Nanobody design against a Marfavirus tail fiber chaperone

The target is a chaperone for tail fiber formation from Marfavirus, possibly a single domain of the full protein. Its site is a helical stretch that mixes acidic and hydrophobic side chains, together with a nearby loop. All structures and binding effects here come from computation, not from experiment.

Target sequence: MSQDIINALKVRVFDLSEVVQASQDRIKELEAVLGELVQILPVKAKEDGSYELAAIVEAAKSVVLAGDAEDEAEAEAEVEG

Starting nanobody: EVQLLESGGGLVQPGGSLRLSCAASGRTDGILSMAWFRQAPGKERELVSEISSRGSTTYADSVKGRFTISRDNSKNTLYLQMNSLKPEDTAVYYCNAILSESNQLRTYWGQGTLVTVSS

Modelled complex:
Amino acid sequence: MSQDIINALKVRVFDLSEVVQASQDRIKELEAVLGELVQILPVKAKEDGSYELAAIVEAAKSVVLAGDAEDEAEAEAEVEG
Amino acid sequence: EVQLLESGGGLVQPGGSLRLSCAASGRTDGILSMAWFRQAPGKERELVSEISSRGSTTYADSVKGRFTISRDNSKNTLYLQMNSLKPEDTAVYYCNAILSESNQLRTYWGQGTLVTVSS
């Protein structure tokens, strides 16, 4: 009986370890994407060197809005010229 | 936490080549992405090239086809091979690394290495 309980717990530990590993692998994938984004986008780090995730989204918005402003200014120049 | 040390900068004629190195030490197992940035006098620091831990690369348009980023994981060293150098490439080149530390993204910078392209 106690050996059966030990064996059942070993199987459960193994199963949980596999789930943890899969979750960690997924987290690494997501972090790799975010790491690239903070180098590509004009994201400002906090004073301690860390990043707020919301700052990544804000940097992406600023790039899109800057592109819209440039397109609008270019259109105005063509009309005048 | 990591320390980044750049080397390989110098004076080179237009059309020449240089290879920059960035040696990473410390807690390097958490590195998510590494990059080269540069800053010319009077200009803002700009991305030159980036390489992710998965090997994905990005290049600024101004250096595509001329520069190649690579990383030797066994030596924890980032490289930038710079070919067909132009005076416009003159800048201080900085190594940058993004790490995962306690589920936070954290940036680390080297001290920089000067590249001067002058005839």
């Amino acid at each position: 009986m106690s050996q059966d309980i030990i064996n059942a717990l070993k199987v459960r530990v193994f199963d949980l370890s596999e789930v943890v590993q899969a979750s960690q692998d997924r987290i690494k994938e997501l972090e790799a994407v975010l790491g690239e984004l903070v180098q590509i986008l004009p994201v400002k780090a906090k004073e301690d060197g860390s990043y707020e995730l919301a700052a990544i989204v804000e940097a992406a918005k600023s790039v899109v809005l800057a592109g819209d402003a440039e397109d609008e200014a270019e259109a105005e120049a063509e009309v005048e010229g | 936490e990591v320390q980044l040390l750049e080397s390989g900068g110098g004076l080179v004629q237009p059309g020449g080549s240089l290879r920059l190195s960035c040696a990473a030490s410390g807690r390097t197992d958490g590195i998510l992405s590494m990059a080269w940035f540069r800053q010319a006098p009077g200009k803002e620091r700009e991305l030159v090239s980036e390489i992710s831990s998965r090997g994905s690369t990005t290049y600024a348009d101004s250096v595509k086809g001329r520069f190649t980023i690579s990383r030797d994981n066994s030596k924890n060293t980032l490289y930038l091979q710079m070919n067909s150098l132009k005076p416009e490439d003159t800048a201080v080149y900085y190594c940058n690394a993004i790490l995962s530390e306690s589920n936070q993204l954290r940036t680390y910078w080297g001290q920089g290495t000067l590249v001067t392209v002058s005839s």

Residues are numbered sequentially along each chain, not by an antibody scheme. The site covers target K28 to I40 and the target loop from K46 to Y51. Mutations are always in the binder, and each step is compared with the parent, the best design so far.

Step 1. The mutations are M to H at position 34 (CDR1) and S to K at position 100 (CDR3). M34 only grazes target Q39, while S100 hydrogen-bonds to target E31. The predicted interaction suffers greatly, and no reliable binding pose emerges. Lysine could pair with a glutamate, but may be too long here, or histidine may disturb the nanobody's core.

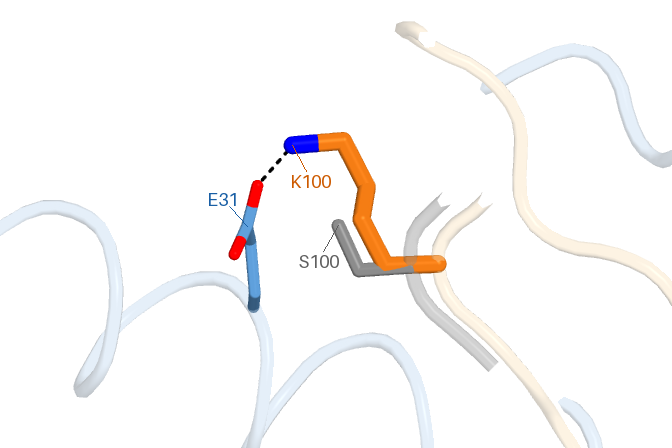
S to K at position 100 beside target E31, with the old side chain gray, the new one orange and target residues blue. Throughout, dashed lines are the polar contacts of just the one model drawn; the text goes by what most predictions agree on, which may be fewer bonds.

Step 2. S to D at position 33 (CDR1) comes with S to G at position 100. S33 lies against target G35 and hydrogen-bonds to target Q39 through both side chain and backbone, and S100 bonds to target E31. Compared with the parent, this binder shows a large loss of predicted affinity and cannot be placed with confidence. Aspartate probably sits badly near target E36, and glycine has no hydroxyl to offer target E31.

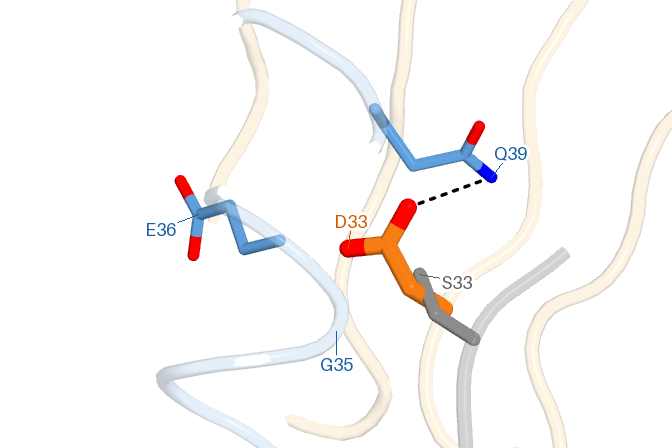
S to D at position 33, with target G35, E36 and Q39.

Step 3. This step changes L to F at position 32 (CDR1) and R to A at position 106 (CDR3). L32 rests on target E31 and A32. R106 lies along target G49 and S50 and holds target D48 by a salt bridge and a hydrogen bond to its backbone. The modelled hold is much looser, with no dependable pose. Alanine cannot reproduce the arginine's bonds, and a rigid ring may fit the helix poorly.

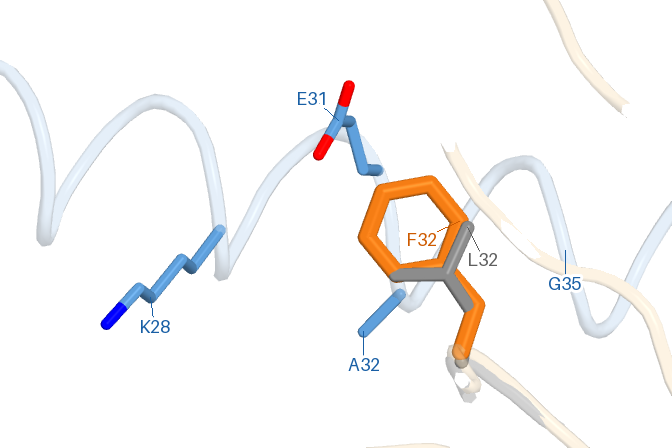
L to F at position 32, overlaid on the parent's pose, with target K28, E31, A32 and G35.

Step 4. In CDR3, I to Q at position 98 joins R to S at position 106. I98 covers target G35, V38 and Q39, and R106 pairs with target D48. The computed interaction suffers heavily, leaving the pose uncertain. Glutamine is probably too polar for this patch, and serine is short and uncharged.

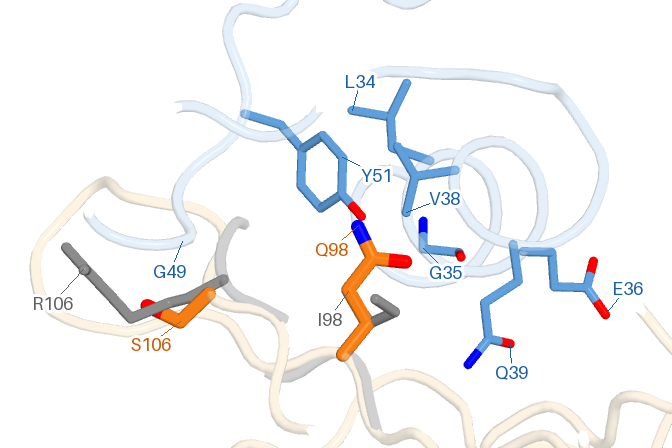
I to Q at position 98 and R to S at position 106, overlaid on the parent's pose, with target G35, V38, Q39 and G49.

Step 5. The mutations are S to D at position 52 (CDR2), where serine touches target E36, and R to Y at position 106, the partner of target D48. Predicted affinity falls far below the parent's, and no convincing complex forms. The pair plausibly adds repulsion at one target acid while removing attraction at another.

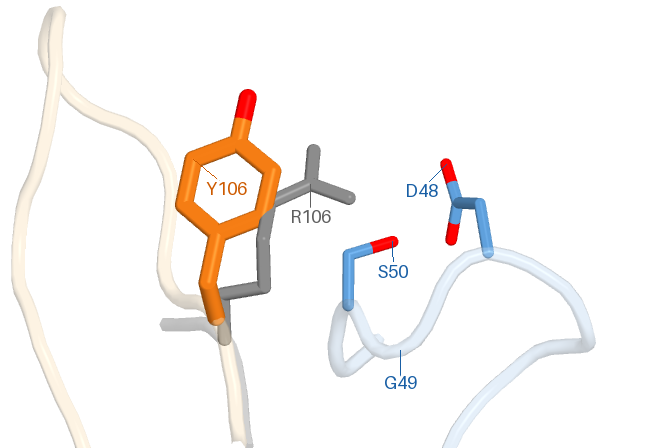
R to Y at position 106, overlaid on the parent's pose, with target D48, G49 and S50.

Step 6. S to A at position 33 comes with N to G at position 103 (CDR3). S33 touches target G35 and bonds to target Q39, while N103 only brushes target E31. The modelled hold is tighter, and this variant becomes the parent. A33 makes light contact with target G35, E36 and Q39, and G103 still just brushes target E31. Since hydrogen bonds are lost, the contacts do not explain the gain, and neither mutation can be credited alone.

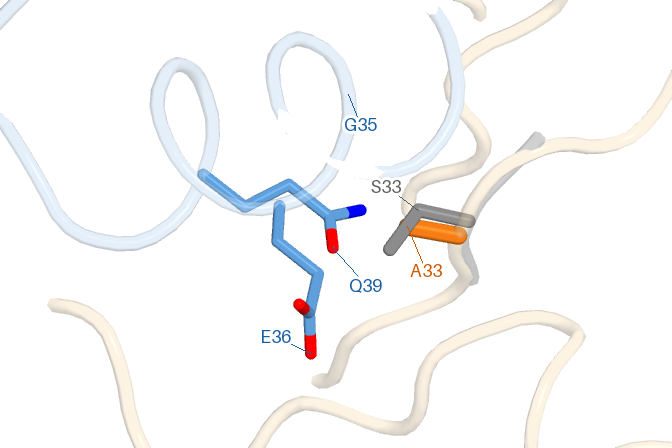
S to A at position 33, with target G35, E36 and Q39.

Step 7. This step changes L to R at position 32 and R to I at position 54 (CDR2). L32 rests on target E31 and A32, while R54 has no lasting contact. The predicted interaction benefits, and both mutations are carried forward. R32 forms a salt bridge with target E31 and lies against target K28, despite their like charges. I54 settles on target E29 and A32. Binder A33 now sits firmly on target G35, though binder L105 loses side-chain packing with target Y51. The new charge pair and added nonpolar contact may both help.

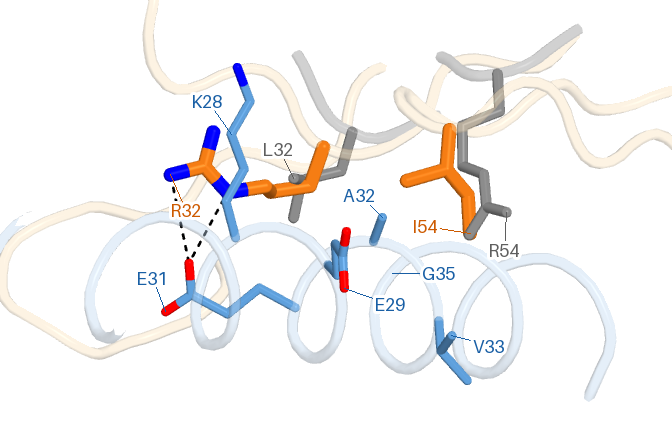
L to R at position 32 and R to I at position 54, with target K28, E29, E31 and A32.

Step 8. The mutations are R to Y at position 32 and S to M at position 52. R32 pairs with target E31, and S52 lies against target A32 and E36. Relative to the parent, predicted affinity drops sharply, and no pose is trustworthy. Tyrosine gives up the salt bridge, and methionine may crowd the helix.

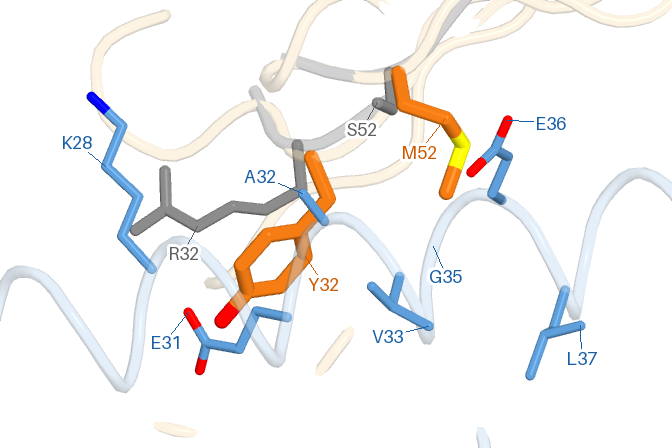
R to Y at position 32 and S to M at position 52, overlaid on the parent's pose, with target K28, E31, A32 and E36.

Step 9. A to Q at position 35 (CDR1) comes with I to R at position 54. A35 touches target Q39, and I54 covers target E29 and A32. The modelled hold is far looser, with no settled pose. Glutamine may not fit against target Q39, and the isoleucine's packing is also given up.

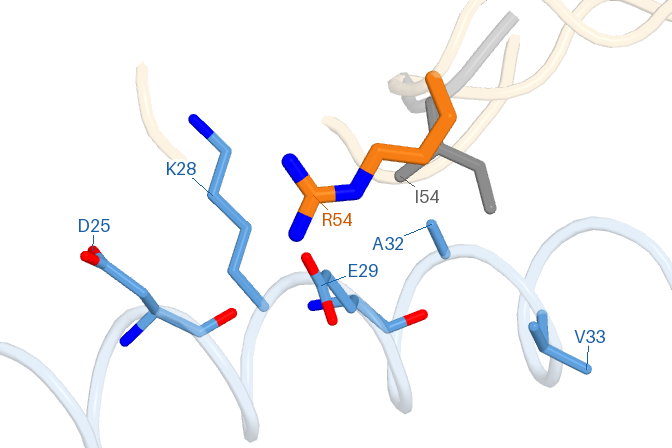
I to R at position 54, overlaid on the parent's pose, with target K28, E29, A32 and V33.

Step 10. This step changes I to E at position 54 and A to P at position 97 (CDR3). I54 rests on target E29 and A32, while A97 only grazes target Q39. The computed interaction suffers greatly, and the binder finds no reliable placement. Glutamate may be repelled by target E29, and proline may distort the base of CDR3.

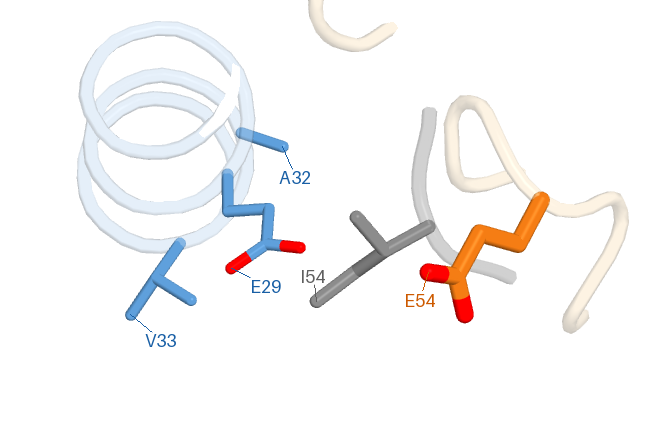
I to E at position 54, with target E29, A32 and V33.

Step 11. In CDR2, I to R at position 54 joins S to I at position 56. I54 covers target E29 and A32, and S56 hydrogen-bonds to target E36. Against the parent, this binder shows a loss of predicted affinity. Neither new residue keeps a stable contact, which is the likely cost. Binder S52 also leaves target E36, and binder E50 shifts from target I40 to Q39.

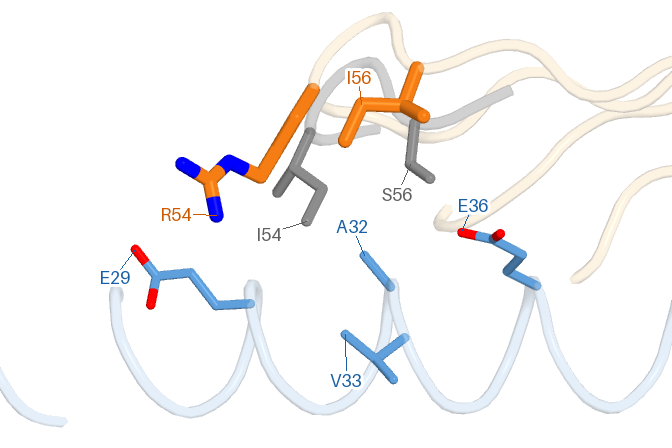
I to R at position 54 and S to I at position 56, with target E29, A32, V33 and E36.

Step 12. The mutations are E to K at position 50 (CDR2) and S to F at position 100. E50 touches target I40 and the like-charged target E36, and S100 bonds to target E31. The modelled hold is looser. K50 forms a salt bridge with target E36, F100 leans on target E31, and binder L105 regains packing with target Y51. However, the hydrogen bonds from binder positions 56 and 100 disappear, as do the contacts of binder A35 with target Q39 and binder L47 with target I40. These losses apparently outweigh the new charge pair.

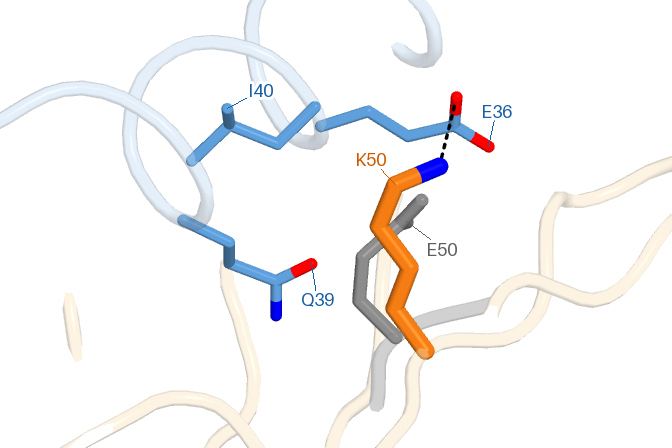
E to K at position 50, with target E36, Q39 and I40.

Step 13. E to G at position 50 comes with S to H at position 56. E50 touches target E36 and I40, and S56 bonds to target E36. The predicted interaction benefits, making this the new parent. G50 has no lasting contact, while H56 lies against target E36. Binder T58 gains a hydrogen bond to that glutamate, and binder S52 loses touch with it. Removing a like charge without adding bulk may let CDR2 settle around target E36, though the histidine could contribute too.

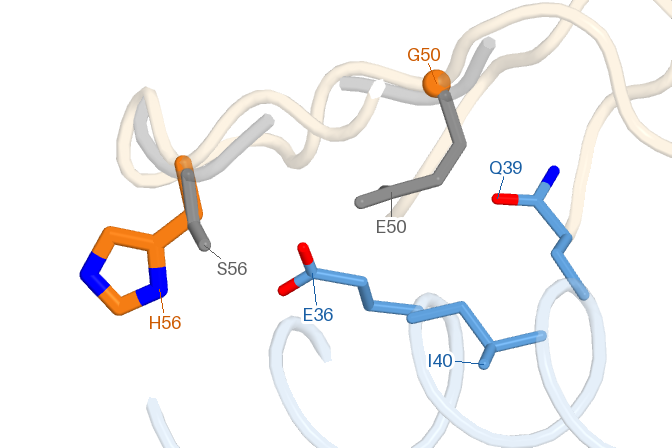
E to G at position 50 and S to H at position 56, with target E36, Q39 and I40.

Step 14. In CDR3, L to E at position 105 joins R to D at position 106. L105 touches target E31 and L34 and pairs its backbone with that of target Y51, while R106 holds target D48. Predicted affinity is far lower than the parent's. The binder adopts a different pose, in which E105 grazes target R12 and D106 meets it through a backbone hydrogen bond. The acidic original site probably repels the two added acids.

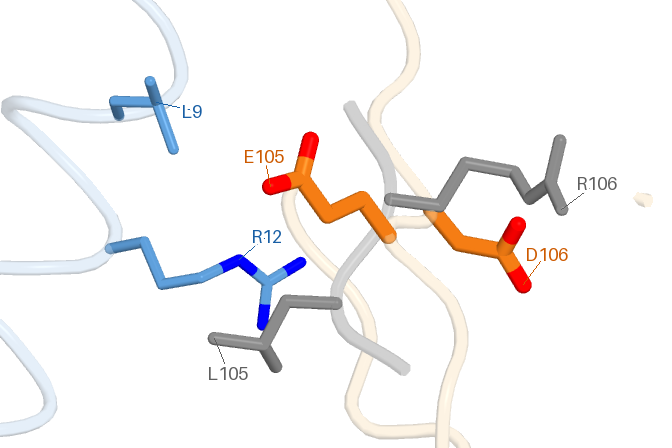
L to E at position 105 and R to D at position 106 near target L9 and R12, with the parent overlaid on the variant's pose.

Step 15. The mutations are A to S at position 33 and I to R at position 54. A33 sits on target G35, and I54 on target E29 and A32. The modelled hold is looser. S33 keeps its contact and adds a hydrogen bond to target Q39, and R54 touches the same residues as the isoleucine, while binder S52 leaves target A32. The contacts explain little, though nonpolar side chains may suit these small helix residues better.

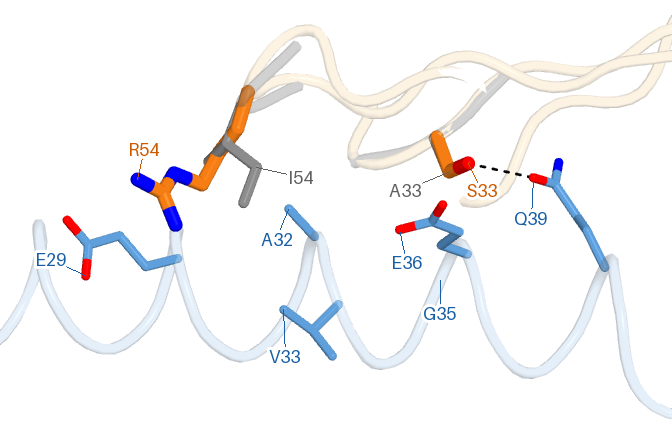
A to S at position 33 and I to R at position 54, with target E29, A32, G35 and Q39.

Step 16. This step changes T to Q at position 58 (CDR2) and L to V at position 105. T58 bonds to target E36 and touches target I40, while L105 contacts target E31, L34 and Y51. The computed interaction suffers severely, with no credible pose. Glutamine may be too long to keep the threonine's bond, and valine too short to reach target L34.

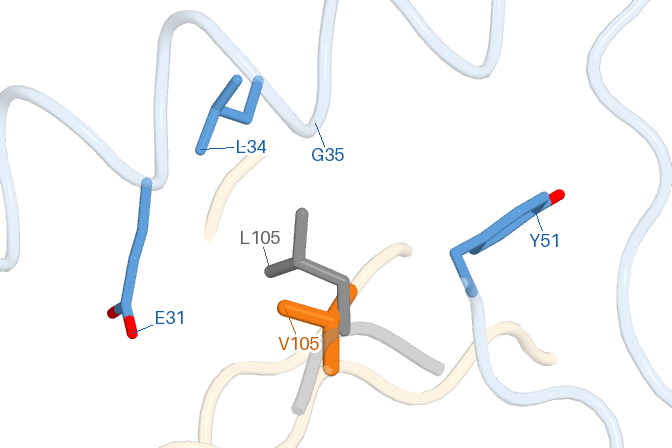
L to V at position 105, overlaid on the parent's pose, with target E31, L34, G35 and Y51.

Step 17. A to H at position 33 comes with R to Y at position 106. A33 sits on target G35, and R106 holds target D48. Compared with the parent, predicted affinity falls steeply. H33 touches target G35, E36 and Q39, and Y106 lies along target D48, G49 and S50 without the arginine's bonds. Binder A35 and S52 lose their packing and binder T58 its hydrogen bond, suggesting that histidine props the interface open.

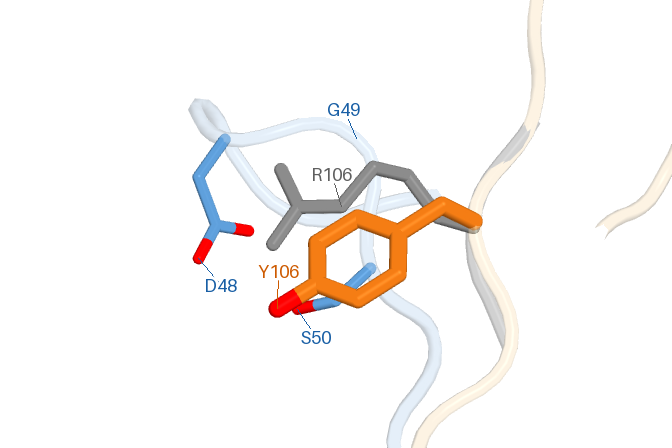
R to Y at position 106, with target D48, G49 and S50.

Step 18. The mutations are N to Y at position 96 (CDR3), where asparagine hydrogen-bonds to target Q39, and R to K at position 106, the partner of target D48. The modelled hold is much looser, and the pose is unresolved. Tyrosine may be too bulky beside target Q39. Lysine keeps the charge, but may not engage both the side chain and backbone of target D48.

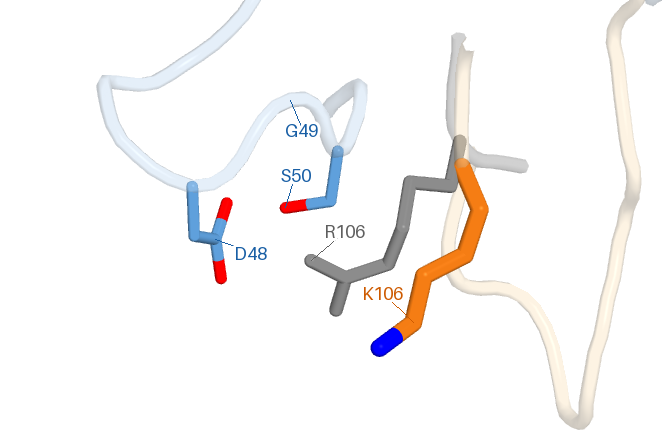
R to K at position 106, overlaid on the parent's pose, with target D48, G49 and S50.

The best design is the one from step 13, carrying R32, A33, G50, I54, H56 and G103. It is predicted to bind far better than the starting nanobody, and its modelled interface is moderately confident.

Final sequence: EVQLLESGGGLVQPGGSLRLSCAASGRTDGIRAMAWFRQAPGKERELVSGISSIGHTTYADSVKGRFTISRDNSKNTLYLQMNSLKPEDTAVYYCNAILSESGQLRTYWGQGTLVTVSS

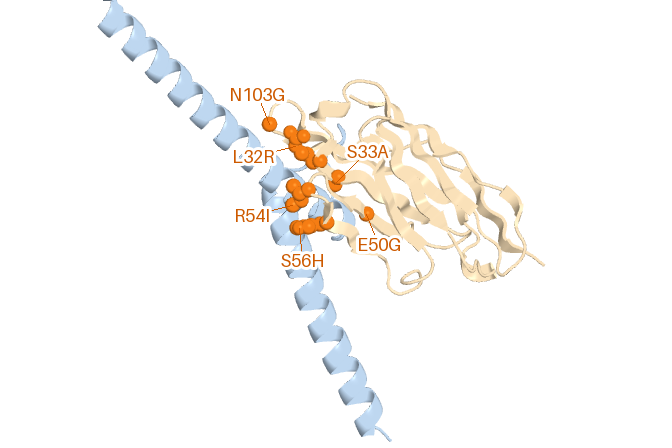
The final complex, with the target pale blue, the binder pale orange and side chains that differ from the start as orange spheres.

Because the mutations come in pairs, the preferences at single positions are inferences. On the target loop, the predictions favor binder R106 against target D48, flanked by backbone hydrogen bonds from binder L105 to target Y51 and from binder T107 to target G49. Every variant that replaces R106 fares much worse.

Along the helix, they favor charged or polar partners for the target's polar groups: binder R32 and S100 for target E31, binder H56 and T58 for target E36, and binder N96 for target Q39. Nonpolar packing comes from binder I54 on target A32, binder L105 on target L34, binder I98 on target V38, and framework F37 and L47 on target Q39 and I40. Small residues are favored at binder positions 33, 35, 50 and 52, close to the helix.

The predictions argue against bulk at those close positions and against acidic side chains facing target E29, E31, E36 or D48. They also suggest that an extra salt bridge or hydrogen bond is not worth having if neighboring contacts are lost with it.